# Side-chain swaps in a minibinder against a THIF-type fold protein

The target was a THIF-type NAD/FAD binding fold domain-containing protein from Bacillales.

Target sequence: MYYPTIDLSSNYSRNFFNIVQVGAGGNGGYLVQRLSKLLYALSEKDKNLEFSYKIIDGDIVEPKNLQRQPFISQDLDQPKAKVLAERYSNAYQIPIFYKDEYINSPDNLHELFNIEYSFGSPIQILIGCVDNNASRQIMHKYFESSNTIIYLDSGIDSVDPEASKESGYSGQVVCGYRRSSKTILAPVGGVYENILTDKDSRLPMEACGQQVVNYPQRMQTNEMAALIMNGYLNTILADHEIVSHYTNFNARNNIVSPTYLTKDMVS

Starting minibinder sequence: GEYYKEQLKRLKELKDKYSDNIEKLHEELRQLLRDFVEKYGLDPSEIDDFENVNLSNYFSDVKAGAHRLYEDAFWTLHRLYRLAQ

Predicted starting complex, target first:
Amino acid sequence: MYYPTIDLSSNYSRNFFNIVQVGAGGNGGYLVQRLSKLLYALSEKDKNLEFSYKIIDGDIVEPKNLQRQPFISQDLDQPKAKVLAERYSNAYQIPIFYKDEYINSPDNLHELFNIEYSFGSPIQILIGCVDNNASRQIMHKYFESSNTIIYLDSGIDSVDPEASKESGYSGQVVCGYRRSSKTILAPVGGVYENILTDKDSRLPMEACGQQVVNYPQRMQTNEMAALIMNGYLNTILADHEIVSHYTNFNARNNIVSPTYLTKDMVS
Amino acid sequence: GEYYKEQLKRLKELKDKYSDNIEKLHEELRQLLRDFVEKYGLDPSEIDDFENVNLSNYFSDVKAGAHRLYEDAFWTLHRLYRLAQ
């Protein structure tokens, strides 16, 4: 069976990947090590690989994070983005940078993607690892206004503390893609349109004064989301290709269900 | 190797020492990169972008500007390290 792929190598630049990751808690926290290792390994093999990797997250490490997120007691009271960026920059001796802020408009993303150097036409990769649709709406706006961009987003179910031992294992990873101001692969808000119409979602800084129900996530589901995202990133970074539009998964029964590209998407 | 690790340490120390003086920080970071180029016999043009950065982009917030200059230097140093291997 033949499945078409998107060839990124025709973008006319060096192999320069300008990577911005939003979120460093659950899915994003487990991605940082995996992506840092991947960037290290590829940069040892390919002298033409150029990258910028920046992580933005306004959260501080709290005791509740130690059970399920990739933090240890020494990390308490420090910004999550700082902890992970510094840890893996030191471990792999590669540049990994951060901002300990939340995004609140597309301007935050414009600033993070802004690089003083020009390398022709770098490939922008936006990675969404947030737990709220308000932040996804901002990333969606940024995607829609961009000429050429990959937008890889992950989302998972929270555990229902009153219901089922089976809850909190489902998730998805969606790879949106624009080239020459044309959407070729719909981003997460295009695949799951309820994300864009969710008027009840609040940005993290906007939740003040409301009782915030903070249902836990399962570590296994966060890790599986990160693994799948890093699979997309490996094929993008190493082979300069996108081979799948989005992937649904369940970390309890180990189902992985990809949605492949169609000829109409790549024509 | 060991020299790259030493220069990373030096780079972080320079950023801390000159965090309120972007012009001095830039000069010190340029010298760090030149030392690396000379050590490994690299093409001096590999650092032209950093040598010629427009500091006016950095003056509106001195601490943020110093941090950005540090990031550009680290990125450049890592690229030089990969070329030297």

All structures and outcomes described here were computed, and none rests on a measurement.

## The middle of helix 4

The first variant changed binder phenylalanine 74 to methionine and was predicted to impair binding severely. In the starting design, Phe74 lay against target Ile94, Pro95 and Phe97, whereas the variant could not be placed reliably on the target. Methionine is also hydrophobic, so this patch probably favors the broad, rigid face of a ring over a flexible chain. The starting design remained the running best.

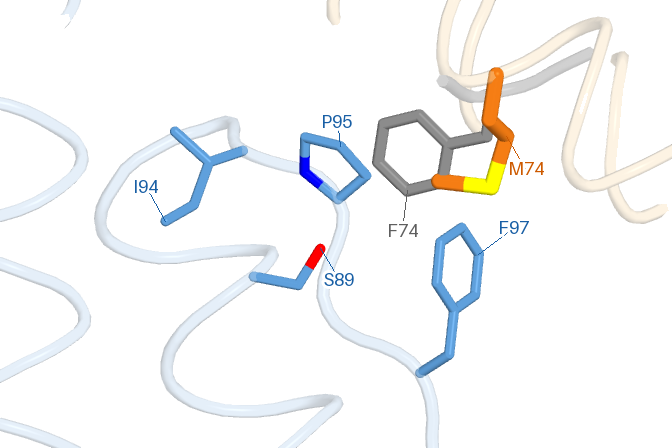
Binder phenylalanine 74 (gray, the old side chain) to methionine (orange, the new one), with target Ser89, Ile94, Pro95 and Phe97 in blue. In every panel, a dashed line is a polar contact in that particular model; some don't hold up in repeat predictions, and the text doesn't count them.

Swapping binder tryptophan 75 to valine was predicted to improve binding greatly. The tryptophan had rested on target Glu50 and Tyr117 and donated a hydrogen bond to the backbone of Phe51. Valine instead met target Ser52, Pro95, Phe97 and Phe119. Nearby, binder Tyr70 came into contact with target Phe97, and binder Glu71 formed a salt bridge with target Lys54. The smaller side chain may have let the helix settle more closely against the target. This variant became the running best.

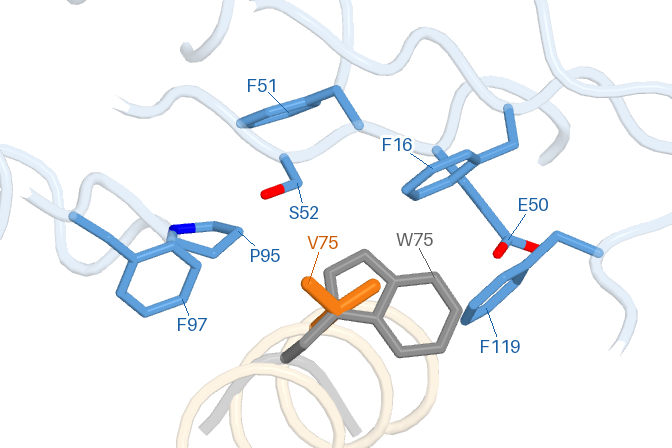
Binder tryptophan 75 to valine, among target residues including Glu50, Phe51, Ser52, Pro95, Phe97 and Phe119.

With Val75 in place, a change of binder histidine 78 to methionine was predicted to impair binding and was not kept. Both side chains sat against target Phe51, Ile94 and Pro95, and the variant even added a hydrogen bond from binder Arg82 to target Ser43. The contacts did not explain the decline, although the flat histidine ring may fit this site better.

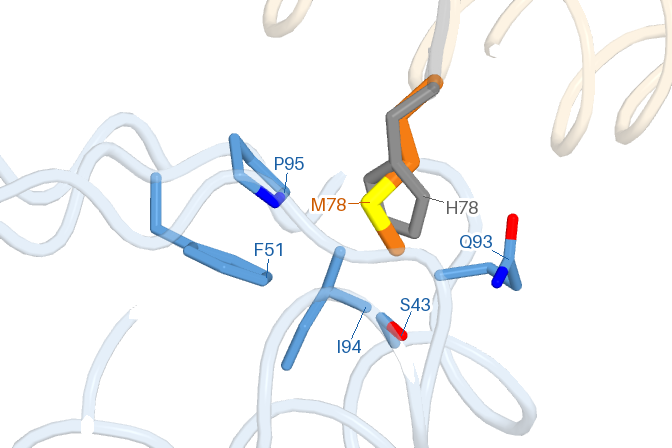
Binder histidine 78 to methionine, beside target Ser43, Phe51, Gln93, Ile94 and Pro95.

Shortening binder glutamate 71 to aspartate was predicted to impair binding sharply. Aspartate still touched target Phe97, but the salt bridge to target Lys54 was gone. Binder Lys12 also lost its hydrogen bond to target Asn90, and binder Val75 its contact with target Ser52. Since both acids carry the same charge, the likely issue was reach, aspartate being shorter by a methylene group. Glu71 was retained.

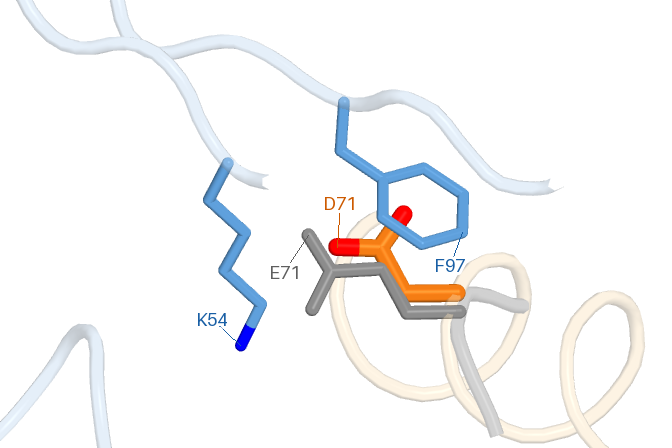
Binder glutamate 71 to aspartate, with target Lys54 and Phe97.

## Helix 1 and the length of helix 4

One variant combined binder glutamate 71 to phenylalanine with arginine 82 to methionine, and the pair was predicted to impair binding severely. In the running best, Glu71 paired with target Lys54 and touched Phe97, while Arg82, near the end of helix 4, leaned on target Ser43 and hydrogen-bonded to the backbone of Lys47 and Leu49. The variant gave no dependable model of the complex. Neither new side chain could supply those polar interactions, a plausible cause, but the effect could not be divided between the swaps. Both were dropped.

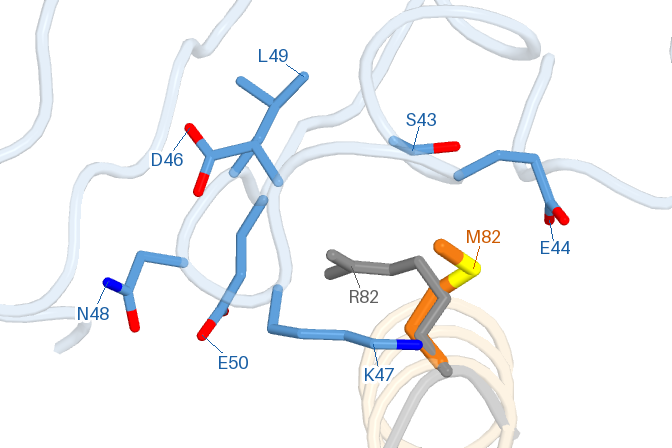
Binder arginine 82 to methionine, with the variant laid onto the earlier design's pose near target Ser43, Lys47, Leu49 and Glu50.

On helix 1, swapping binder tyrosine 4 to glutamate was predicted to impair binding. Tyrosine had lain against target Gln93 and hydrogen-bonded to its backbone, and glutamate kept only the packing. Binder Lys12 traded its hydrogen bond to target Asn90 for a salt bridge with Glu86, and binder Val75 parted from target Ser52. A negative charge may be poorly suited to a site beside the Gln93 backbone, though the contacts did not establish this. The running best kept Tyr4.

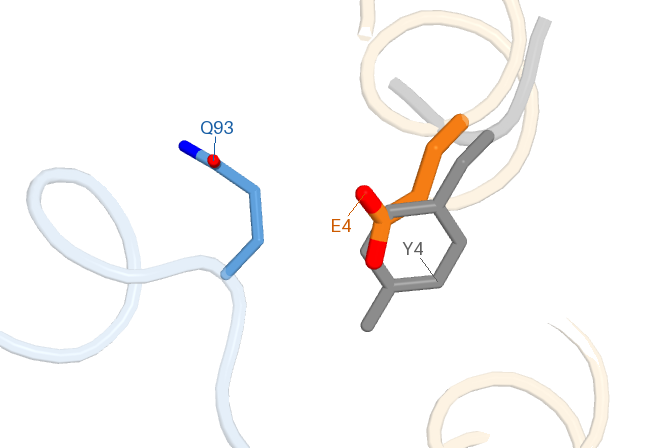
Binder tyrosine 4 to glutamate, next to target Gln93.

Made together, the binder swaps histidine 78 to valine and arginine 82 to valine were predicted to impair binding greatly. His78 had covered target Phe51, Ile94 and Pro95, and Arg82 had reached the target backbone at Lys47 and Leu49. With the valines, no convincing bound arrangement emerged. Valine is short, offers no side-chain hydrogen bonds and is a relatively poor helix former, any of which might have mattered at these positions. Neither swap was tested alone, and neither was carried forward.

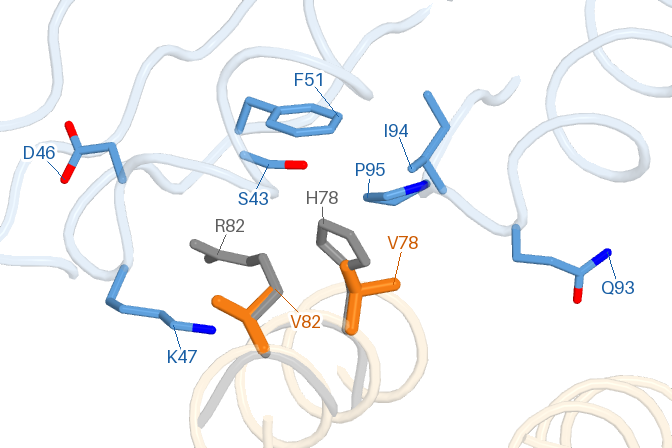
Binder histidine 78 to valine and arginine 82 to valine, laid onto the earlier design's pose near target Ser43, Lys47, Phe51, Ile94 and Pro95.

A charge reversal, binder arginine 79 to aspartate, was predicted to impair binding severely. Arg79 lay close to the like charge of target Arg14, but it also packed against that residue and target Glu50, forming a salt bridge with the latter. The variant's position on the target was left uncertain. Aspartate presumably replaced attraction to Glu50 with repulsion, outweighing any relief near Arg14. Arg79 stayed.

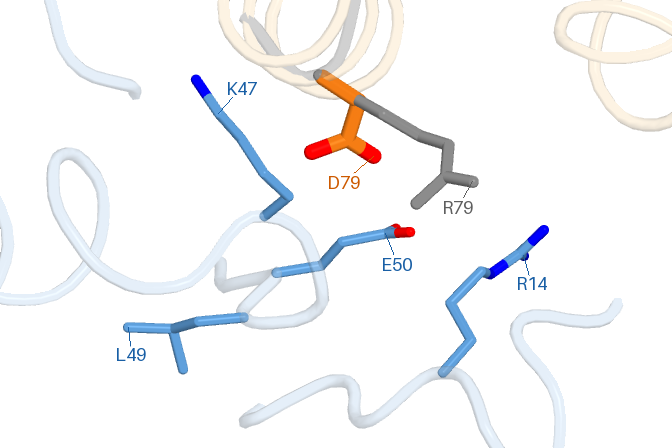
Binder arginine 79 to aspartate, laid onto the earlier design's pose with target Arg14, Lys47, Leu49 and Glu50.

## The target loop around Tyr117

Changing binder aspartate 72 to phenylalanine, on helix 4, was predicted to improve binding. Asp72 had touched target Tyr117 and shared a backbone hydrogen bond with it. Phenylalanine kept the packing without that bond, and binder Val75 lost contact with target Ser52. An aromatic ring probably made a better neighbor for the tyrosine than a carboxylate, which is costly to shield from water. The running best now carried both Phe72 and Val75.

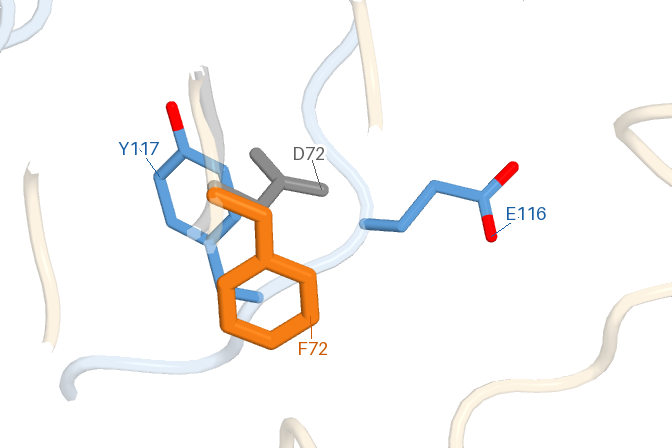
Binder aspartate 72 to phenylalanine, with target Glu116 and Tyr117.

In a binder loop, asparagine 57 to tyrosine left predicted binding essentially unchanged. Asparagine had only grazed target Glu116, and tyrosine found no lasting partner, while binder Val75 lost touch with target Phe119. The position seemed too peripheral for a larger side chain to help, and the swap was not adopted.

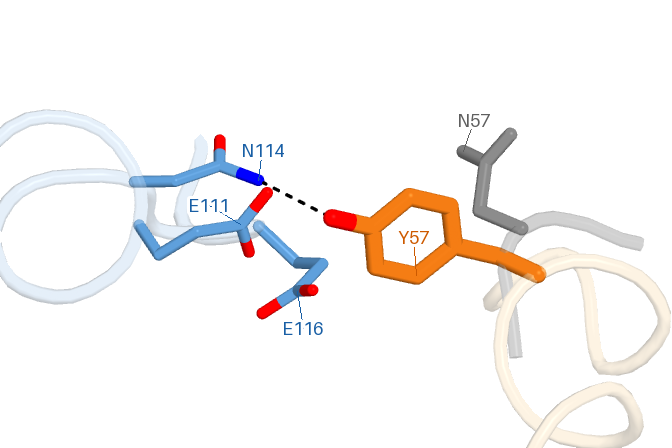
Binder asparagine 57 to tyrosine, with target Glu111, Asn114 and Glu116.

## Helix 1 and the flanks of helix 4

Predicted binding held about level when binder tyrosine 4 was swapped to glutamine. Glutamine stayed against target Gln93 but lacked the hydrogen bond to its backbone. Binder Lys12 switched from target Asn90 to Glu86, and binder Val75 lost contact with target Phe97 and Phe119. Glutamate at position 4 had forfeited the same hydrogen bond, so its charge was the likelier reason it fared worse, although the two swaps were made in slightly different designs. Tyr4 remained.

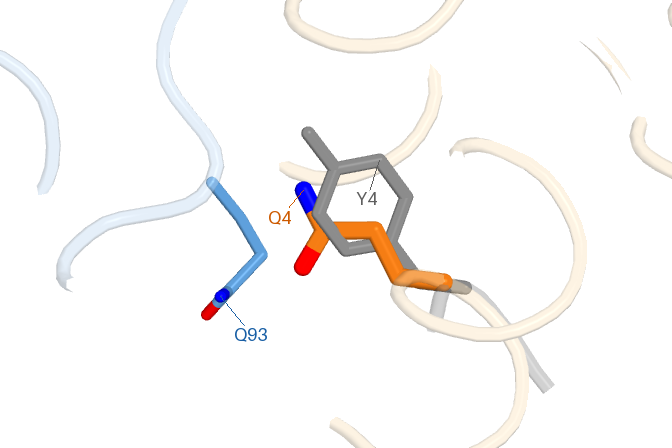
Binder tyrosine 4 to glutamine, next to target Gln93.

A variant pairing binder histidine 67 to glutamine with arginine 82 to lysine was predicted to improve binding. Position 67 stayed marginal, brushing target Tyr98 before and Phe97 afterward. Arg82 had by now formed a salt bridge with target Glu50 and hydrogen bonds to the backbone of Ser43, Asp46, Lys47 and Leu49. Lysine kept only the bond to Leu49, along with the packing against Ser43 and Lys47. Binder Lys12 also lost its bond to target Asn90, and binder Val75 its contacts with target Phe97 and Phe119. These losses did not account for the gain, and neither swap could be credited alone. Both entered the running best.

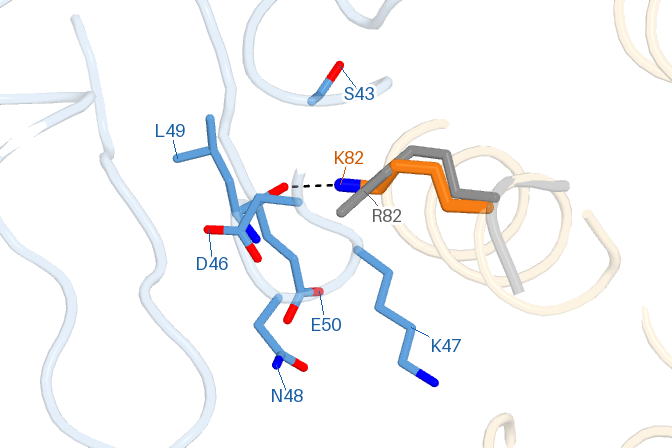
Binder arginine 82 to lysine, with target Ser43, Asp46, Lys47, Asn48, Leu49 and Glu50.

Enlarging binder leucine 8 to phenylalanine made no appreciable difference to predicted binding. Leucine had touched target Gln93, and the ring reached Asn90 as well. Hydrogen bonds also appeared from binder Lys12 to target Asn90 and from binder Tyr81 to target Glu44. Extra contact with these polar residues was apparently worth little, and Leu8 was kept.

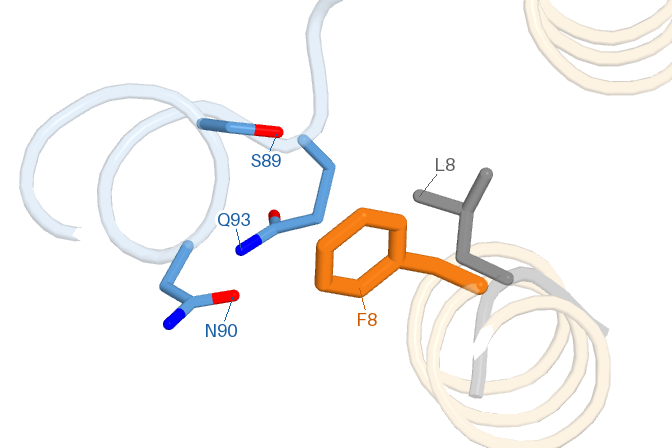
Binder leucine 8 to phenylalanine, with target Ser89, Asn90 and Gln93.

The swap of binder lysine 5 to arginine was predicted to be roughly neutral. Both long, positively charged side chains rested against target Gln93, and arginine gained no new partner. The running best was unchanged.

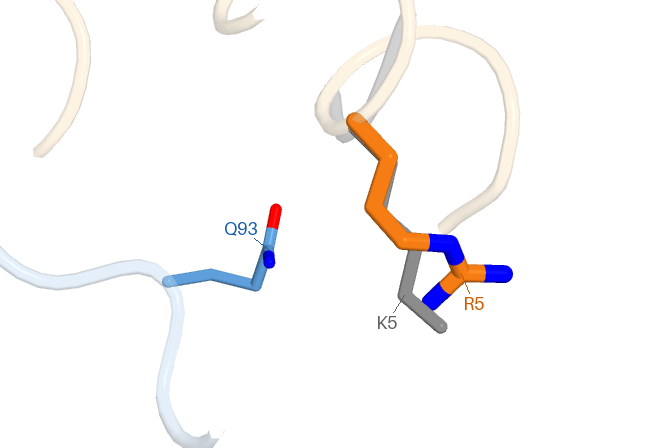
Binder lysine 5 to arginine, beside target Gln93.

## The interface as a whole

The best design overall carried Gln67, Phe72, Val75 and Lys82. Together, these swaps were predicted to improve binding greatly over the start, and the interface was modelled with confidence.

Final sequence: GEYYKEQLKRLKELKDKYSDNIEKLHEELRQLLRDFVEKYGLDPSEIDDFENVNLSNYFSDVKAGAQRLYEFAFVTLHRLYKLAQ

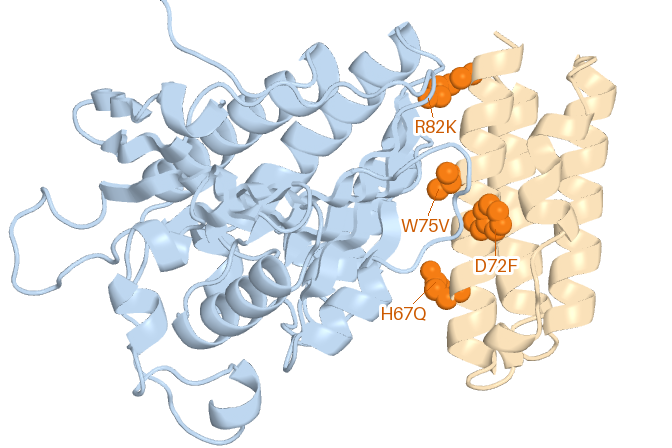
The whole final complex, with the target in pale blue, the binder in pale orange and the side chains that differ from the start as orange spheres.

The predictions favored an interface carried by binder helix 4. At its center, they preferred rings at Phe74 and His78 over the hydrophobic surface formed by target Phe51, Ile94, Pro95 and Phe97, with a small hydrophobic residue at binder position 75. An aromatic residue suited binder position 72, facing the target loop, where it touched Tyr117 when introduced and Glu116 in the final model.

Around this center, the predictions favored long charged side chains: binder Glu71 for target Lys54, binder Arg79 for target Glu50, and lysine or arginine at binder position 82 for the target backbone near Leu49. Helix 1 was more tolerant, accepting Gln4, Arg5 or Phe8 beside target Gln93. The binder choices they disfavored were methionine at 74 or 78, tryptophan at 75, aspartate at 71 or 79, glutamate at 4, and paired nonpolar replacements of position 82 with 71 or 78.